The binder covered a largely helical surface of a DUF362 domain-containing protein from a Thermoprotei archaeon. The site combined exposed hydrophobic side chains and several basic residues with an acidic stretch that ran from a short loop into the following helix. The binder was an antibody Fv of 230 residues, and positions are numbered sequentially along each chain rather than by an antibody convention. All structures and binding outcomes were computational estimates, and none was measured.

Target sequence: MSAVPVYICRRGRAESLAKRLSKTLSCELTVKKPLEFIREVLKGKPEYRLVLVKNVSTFLNSDYGEPLEALTWLKRAIRKLRESTIILEVGEFRLELPELTQVTVEGLPIGFRDWKGTRDLKEYYNIKPADCIRVIVT

Starting Fv sequence: VH: QVQLVQSGAEVQKPGASVKVSCKASGYTFTSRSINWVRQATGQGLEWMGWMNMKRGNAGYAQKFQGRVTLTRNTSISTAYMELTSLRSEDTAVYYCATYDYYREDDGFPFDYWGQGTLVTVSS VL: DIQLTQSPSSLSASVGDSVTITCRASQGEIDEYAWYQQRPGKVPEVLIYAVSKLQSGVPSRFSGSGSGTDFTLTISSLQPEDVATYYCQKKFLALATFGQGTRLEIK

The two are predicted to dock like this:
């Protein structure tokens, strides 16, 4: 099972991080809704270097299926983009510290791994841990 | 034990409507969606639509859009399927079905089915 | 709108035979596939889910495989109780589609 690093950001901060990463990486930012992202990636069409997936919390709690089913499809798509930088825009998340390996998005205990990389986000981009975290999808 | 118990057989005339109920027990009703599938006599399975029992939103197969309405009453753990403008080709057994979405292995098959409700549309 | 076409529509085989039923999707790569058995007069029951995973309580003579647009159910060492109609299903999030079915009879 391959591990993929992903940023999880609150609304507003997701766009801010995405724009700053676009400059830092000198690459085009691609913005997608969750269903577009999933369908395009799983069909193998796009080669995204930097992608912002908007409104993920709404997708997980929405009309597309049960929340964990929707998350399963999102994780399948993320796992296909091993060389991309992926930012998920959410409404609310919590990192359960320090012994937990879970991130909770909109009250869902999602199988994302330990929080990482938040210190460099603060130092380089002035983004606080409460606003964005870097996690591993396994 | 997850159990889905449906209302009894119905006979209707063309142009009428029918409403089939599906009462759930053995789990928290709002924790799982309910799907509706029909099967005309001697024919295959045909997915009709889906409803999230907590939020109350629904989606429908294109063939049934505009004629089927899914509803629920969470206080009595019951889902409903209403089909309008009935025709003879709507004669079928109608099933409700659900699945356990807490599976760790990425699969969401319909592993719990109601007993079926025969709806007969005859002129 | 995804269509599933099963083949064959019906088949007849002897006890002990190995049989294969195929399911072809009109579009590939969005892929949660399951296989259901419906015995005469009974409700459908899951055999295989997630393409190849065996549902609890299902005999190991049933197996599933496939990728892209082509998926198969194999029944090895056919038994008399396997007389049924078999359906493939494709599911993407909440959206589901069934194949038209394959009727299996024993000679």
């Amino acid at each position: 099972m391959s591990a993929v690093p992903v940023y999880i950001c609150r609304r507003g901060r997701a766009e801010s991080l995405a724009k700053r990463l676009s400059k830092t990486l000198s690459c085009e930012l691609t913005v997608k809704k969750p269903l577009e992202f999933i369908r395009e990636v799983l069909k193998g069409k796009p080669e995204y270097r930097l992608v912002l997936v908007k409104n993920v919390s709404t997708f997980l709690n929405s009309d597309y299926g049960e929340p964990l089913e929707a998350l399963t499809w999102l994780k399948r798509a993320i796992r296909k983009l091993r060389e991309s930088t992926i930012i998920l825009e959410v409404g609310e998340f919590r990192l359960e510290l320090p012994e937990l390996t879970q991130v909770t998005v909109e009250g869902l205990p999602i199988g994302f791994r330990d929080w990482k990389g938040t210190r460099d986000l603060k130092e380089y981009y002035n983004i606080k841990p409460a606003d964005c975290i870097r996690v591993i999808v396994t | 034990q997850v159990q889905l118990v449906q209302s009894g057989a119905e006979v209707q005339k063309p142009g009428a409507s029918v409403k089939v109920s599906c009462k759930a027990s053995g789990y928290t009703f709002t924790s799982r969606s309910i799907n509706w599938v029909r099967q005309a006599t001697g024919q295959g399975l045909e997915w009709m639509g889906w409803m999230n029992m907590k939020r109350g939103n629904a989606g429908y197969a294109q063939k049934f859009q505009g004629r089927v309405t899914l509803t629920r009453n969470t206080s009595i753990s019951t889902a409903y399927m209403e089909l309008t403008s009935l025709r003879s080709e709507d004669t079928a057994v109608y099933y409700c079905a659900t699945y356990d979405y807490y599976r760790e292995d990425d699969g969401f098959p319909f592993d719990y089915w109601g007993q079926g409700t025969l709806v007969t549309v005859s002129s | 709108d995804i269509q599933l076409t099963q083949s064959p529509s019906s088949l007849s085989a002897s006890v002990g035979d190995s049989v294969t039923i195929t399911c072809r999707a009109s579009q590939g790569e969005i892929d949660e596939y399951a296989w259901y058995q419906q015995r005469p007069g009974k409700v459908p029951e899951v055999l295989i889910y997630a393409v190849s995973k065996l549902q609890s309580g299902v005999p190991s003579r049933f197996s599933g495989s496939g990728s892209g647009t082509d998926f198969t159910l194999t029944i090895s060492s056919l038994q008399p109780e396997d007389v049924a109609t078999y359906y493939c299903q494709k599911k993407f999030l909440a959206l589901a589609t069934f194949g038209q079915g394959t009727r299996l009879e024993i000679k």

In the starting model, the heavy chain lay along target residues N61 to T72. The light chain reached the hydrophobic patch around target W73 and formed salt bridges with target E69 and R76. Each design was made from, and compared with, the best design up to that point, termed the template.

Following light-chain K91S, predicted binding affinity was far lower. K91, in CDR-L3, had formed the salt bridge with target E69, which a short, neutral serine could not reproduce. The variant could not be placed reliably on the target, so the importance of that charge pair was an inference from the starting model. The template was retained.

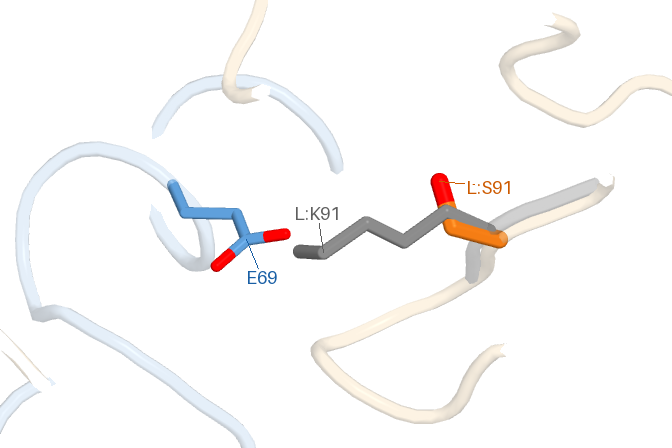
Light-chain K91S near target E69, with the variant superposed on the earlier pose; in the close-ups, old side chains are gray, new ones orange and target residues blue. Each close-up shows one of several predicted models, with close polar atoms joined by dashes; only those that persist from model to model count as bonds in the text.

The model suggested that heavy-chain S33D with light-chain L95H greatly hindered recognition of the target. S33, in CDR-H1, had rested against target E66 and made a backbone hydrogen bond to it, whereas L95, in CDR-L3, had no consistent contact. An aspartate beside E66 might have been repelled, but no dependable pose emerged and the two effects could not be separated. Neither replacement was kept.

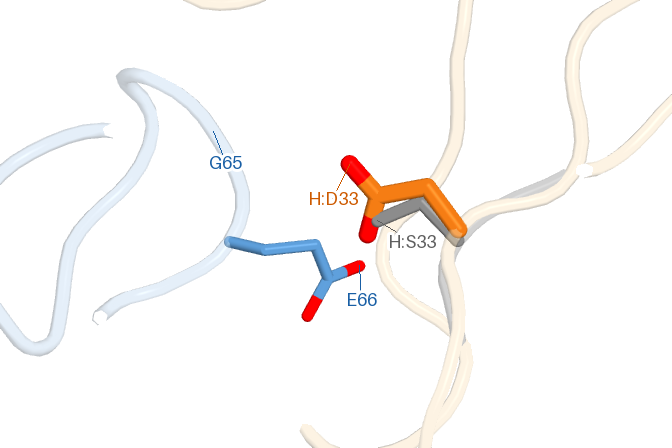
Heavy-chain S33D beside target G65 and E66, with the variant superposed on the earlier pose.

With light-chain F92L, engagement with the target was expected to be impaired. The CDR-L3 phenylalanine had nestled among target L35, I38, R39 and W73. Leucine preserved the hydrophobic character but probably filled this space less well than a broad aromatic ring, although the variant's pose was too uncertain to show this. F92 stayed in the template.

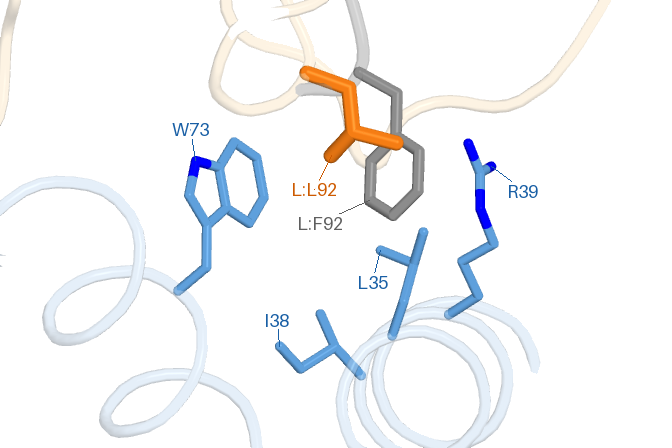
Light-chain F92L with target L35, I38, R39 and W73.

For heavy-chain N52S with light-chain E32D, the prediction was much better binding. In CDR-H2, N52 had only grazed target G65 and E66, whereas the smaller serine hydrogen-bonded to E66. Nearby, heavy-chain R55 gained a salt bridge with E66, a hydrogen bond to the G65 backbone and contact with P67. In CDR-L1, the shorter D32 stayed against target W73 but lacked the glutamate's salt bridge with R76. Heavy-chain S33 also lost its hydrogen bond to E66, heavy-chain Y99 its contact with E66, and light-chain I30 its contact with W73. The richer network around the target loop plausibly outweighed these losses, though neither replacement was tested alone. This design became the template.

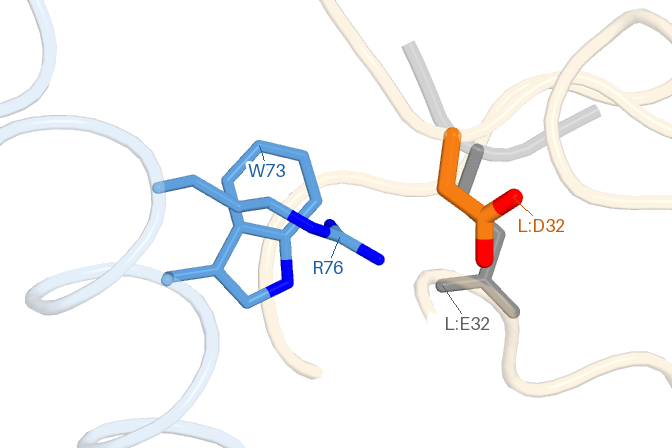
Light-chain E32D with target W73 and R76.

Computed affinity after heavy-chain Y99L/G107S, both in CDR-H3, was higher. L99 kept the tyrosine's contact with target E69 without its hydrogen bond, and S107, like the glycine, only brushed target R76. The gains lay elsewhere: heavy-chain D106 met target T72 and formed a salt bridge with R79, and light-chain I30 returned to W73. The pair may therefore have acted by resettling the loop, and both replacements were carried forward.

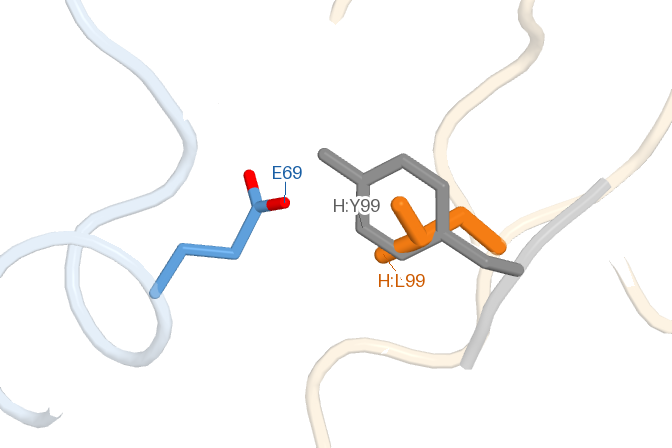
Heavy-chain Y99L near target E69, with the previous binder superposed on the new pose.

Modelling indicated that light-chain D31G/K91S hindered recognition. Position 31, in CDR-L1, exchanged a marginal contact with target R76 for an equally marginal one with W73. S91 gave up the salt bridge with target E69 and merely skimmed W73. Light-chain E29 gained a salt bridge with target K43, and I30 reached R39, but this did not compensate. Given the earlier result for K91S alone, the missing lysine was the likelier cause. The template was unchanged.

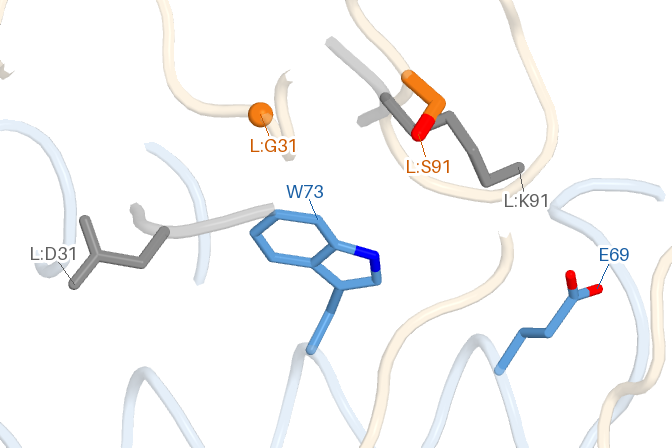
Light-chain D31G/K91S with target E69 and W73.

On taking heavy-chain R55D, the binder was predicted to engage the target far less well. The CDR-H2 arginine had hydrogen-bonded to the backbone of target N61, S62 and G65, paired with E66 and lain against P67. Aspartate held none of these contacts, and the neighbouring heavy-chain N57 lost its hydrogen bond to target D63. A long, positive hydrogen-bond donor evidently suited this acidic loop much better than a short carboxylate, and R55 was retained.

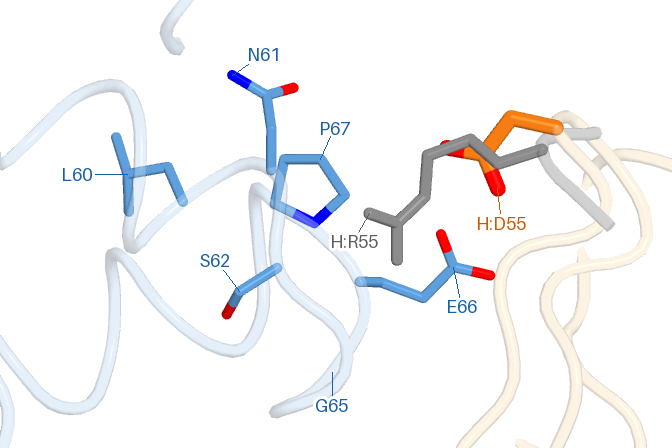
Heavy-chain R55D beside target L60, N61, S62, G65, E66 and P67.

The forecast for heavy-chain S52T/Y101W was much worse binding. T52 touched target E66 without the serine's hydrogen bond, while W101, in CDR-H3, kept the tyrosine's contact with E66 and added L68. Heavy-chain S33 recovered its backbone hydrogen bond to E66, and heavy-chain W50 and R55 picked up contacts with target Y64 and N61, respectively. However, W50 no longer touched E66, and R55 lost its salt bridge to it. Added bulk at either position may have disturbed the arrangement around this glutamate. The design was set aside.

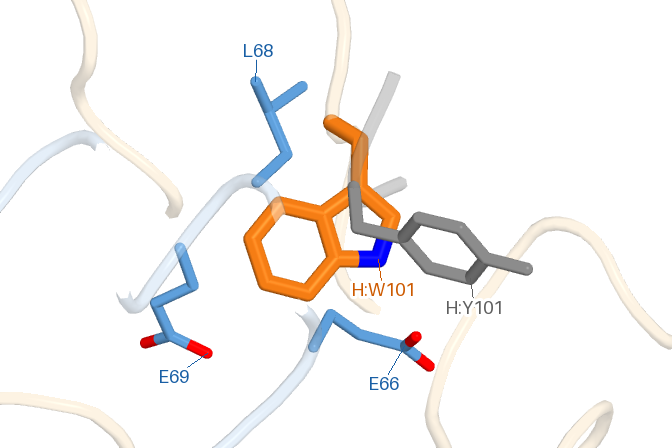
Heavy-chain Y101W with target E66, L68 and E69.

After heavy-chain S52H/G59H, estimated affinity was far lower. S52 had hydrogen-bonded to target E66, and G59, also in CDR-H2, had been at the fringe of target D63. Histidines in place of these small residues could have crowded the target loop, but without a trustworthy pose neither could be singled out. The template stood.

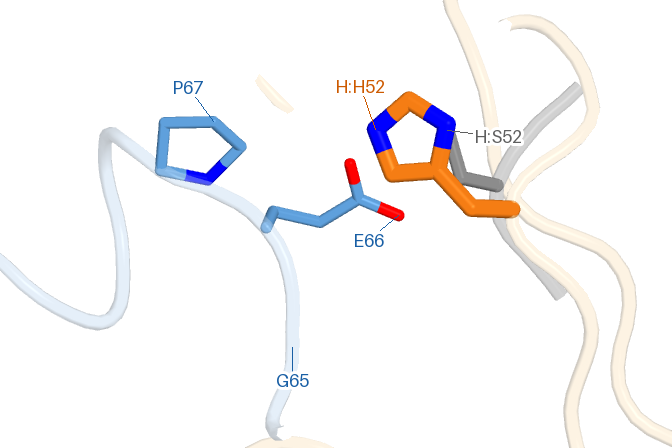
Heavy-chain S52H near target G65, E66 and P67.

According to the model, light-chain D32L/F92D severely hindered recognition. In the current template, D32 touched target W73 and R76 and formed a salt bridge with the latter; leucine kept the contacts but not the charge pair, which light-chain D31 took over. D92 formed a salt bridge with target R39 but abandoned L35, I38 and W73. Together with F92L, this suggested that a new charge pair was a poor substitute for aromatic coverage of the patch, although D32L may have contributed. Both replacements were discarded.

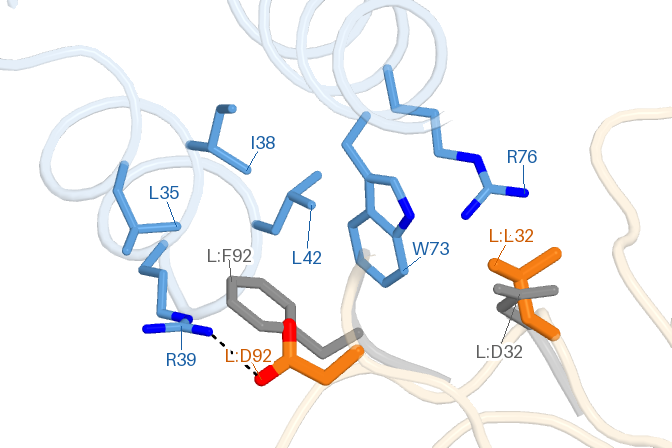
Light-chain D32L/F92D with target L35, I38, R39, L42, W73 and R76.

With light-chain Q27R, engagement was expected to be largely preserved. The CDR-L1 glutamine had scarcely reached target K43, and arginine brought a like charge close to it. Any repulsion appeared to cost little, perhaps because flexible side chains at the rim can turn toward solvent. The template kept Q27.

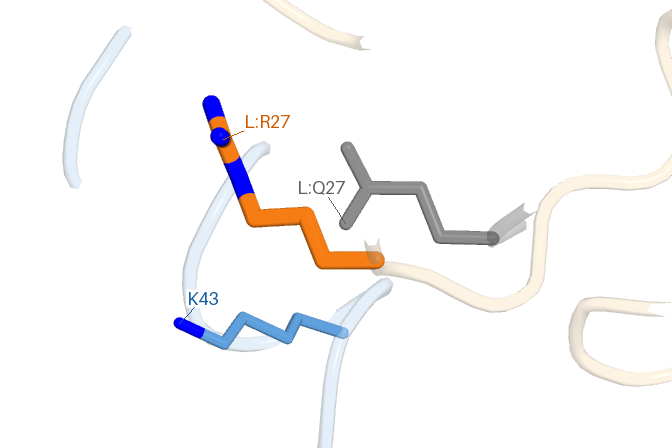
Light-chain Q27R near target K43.

For heavy-chain D100G with light-chain V51I, the outlook was better predicted binding. Neither position, in CDR-H3 and CDR-L2 respectively, contacted the target consistently before or after replacement. Heavy-chain F108 gained contact with target L68, while heavy-chain Y101 lost E66 and Y102 lost L68. These shifts did not explain the improvement, though an indirect effect on loop conformation was possible. The design became the new template.

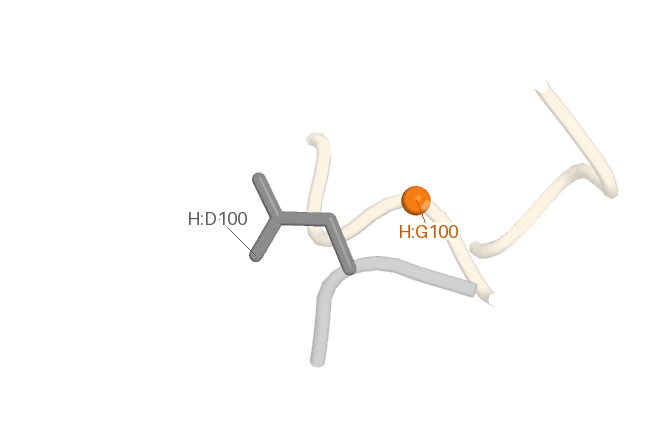
Heavy-chain D100G, with no target residue close enough to be drawn.

Modelled affinity following light-chain D31G was higher. The aspartate had rested on target R76, whereas glycine made only a glancing contact with W73. The adjacent light-chain I30 gained contact with target R39, as it had in the D31G/K91S design, suggesting that glycine let CDR-L1 settle against that helix. The result also supported attributing the earlier pair's decline to K91S, although the templates differed. D31G was carried forward.

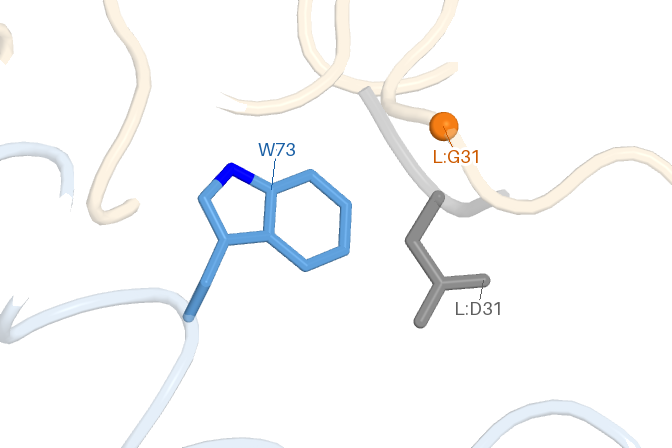
Light-chain D31G near target W73, with the previous binder superposed on the new pose.

The calculations suggested that heavy-chain R55I/N57T hindered recognition. Isoleucine only grazed target N61 and S62, supplying neither the arginine's hydrogen bonds to the loop backbone nor its salt bridge with E66. T57 touched target D63 but lacked the asparagine's hydrogen bonds to D63 and the S62 backbone. Heavy-chain W50 and S52 also lost their interactions with E66, although S33 regained its backbone hydrogen bond. As with R55D, the loop seemed to need a long polar donor, but the share due to N57T was unresolved. The template was retained.

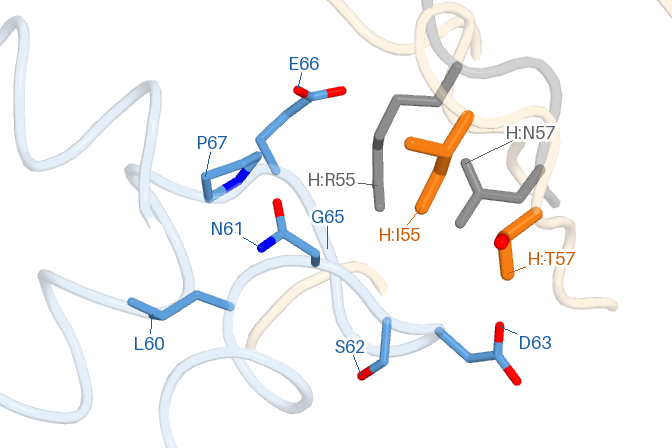
Heavy-chain R55I/N57T beside target L60, N61, S62, D63, G65, E66 and P67.

The best design overall thus combined heavy-chain N52S/Y99L/D100G/G107S with light-chain D31G/E32D/V51I. It was predicted to bind far better than the starting Fv, and its interface was modelled with confidence.

Final Fv sequence: VH: QVQLVQSGAEVQKPGASVKVSCKASGYTFTSRSINWVRQATGQGLEWMGWMSMKRGNAGYAQKFQGRVTLTRNTSISTAYMELTSLRSEDTAVYYCATLGYYREDDSFPFDYWGQGTLVTVSS VL: DIQLTQSPSSLSASVGDSVTITCRASQGEIGDYAWYQQRPGKVPEVLIYAISKLQSGVPSRFSGSGSGTDFTLTISSLQPEDVATYYCQKKFLALATFGQGTRLEIK

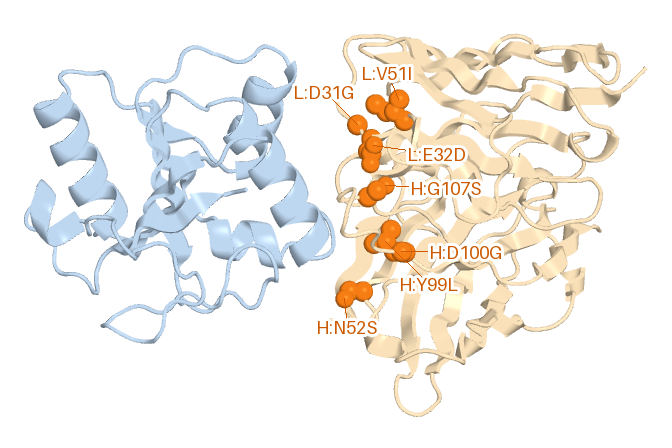
The final complex, with the target in pale blue, the binder in pale orange and side chains differing from the start as orange spheres.

Taken together, the predictions favored a binder that met the target's acidic loop with hydrogen-bond donors and its hydrophobic patch with large nonpolar side chains. At the loop, the preferred heavy-chain residues were a long, positive R55 reaching target E66 and the loop backbone, a small S52 bonding to E66, and N57 bonding to S62 and D63, with W50 alongside. On the light chain, the predictions favored a positive K91 opposite target E69 and an aromatic F92 among L35, I38, R39 and W73. Light-chain L93 and I30 extended this nonpolar cover, the latter apparently helped by glycine at position 31, and A94 bonded backbone to backbone with target Y64. Heavy-chain L99, Y101 and F108 covered the helix bearing target L68, E69 and T72, although their individual contributions were not isolated.

The models argued against losing the positive charge at heavy-chain 55 or light-chain 91, and against shrinking light-chain F92. Less certainly, because these replacements came in pairs, they disfavored an acid at light-chain 92 or heavy-chain 33 and anything bulkier than serine at heavy-chain 52. The designs with better predicted binding all left R55, K91 and F92 intact and adjusted the residues around them.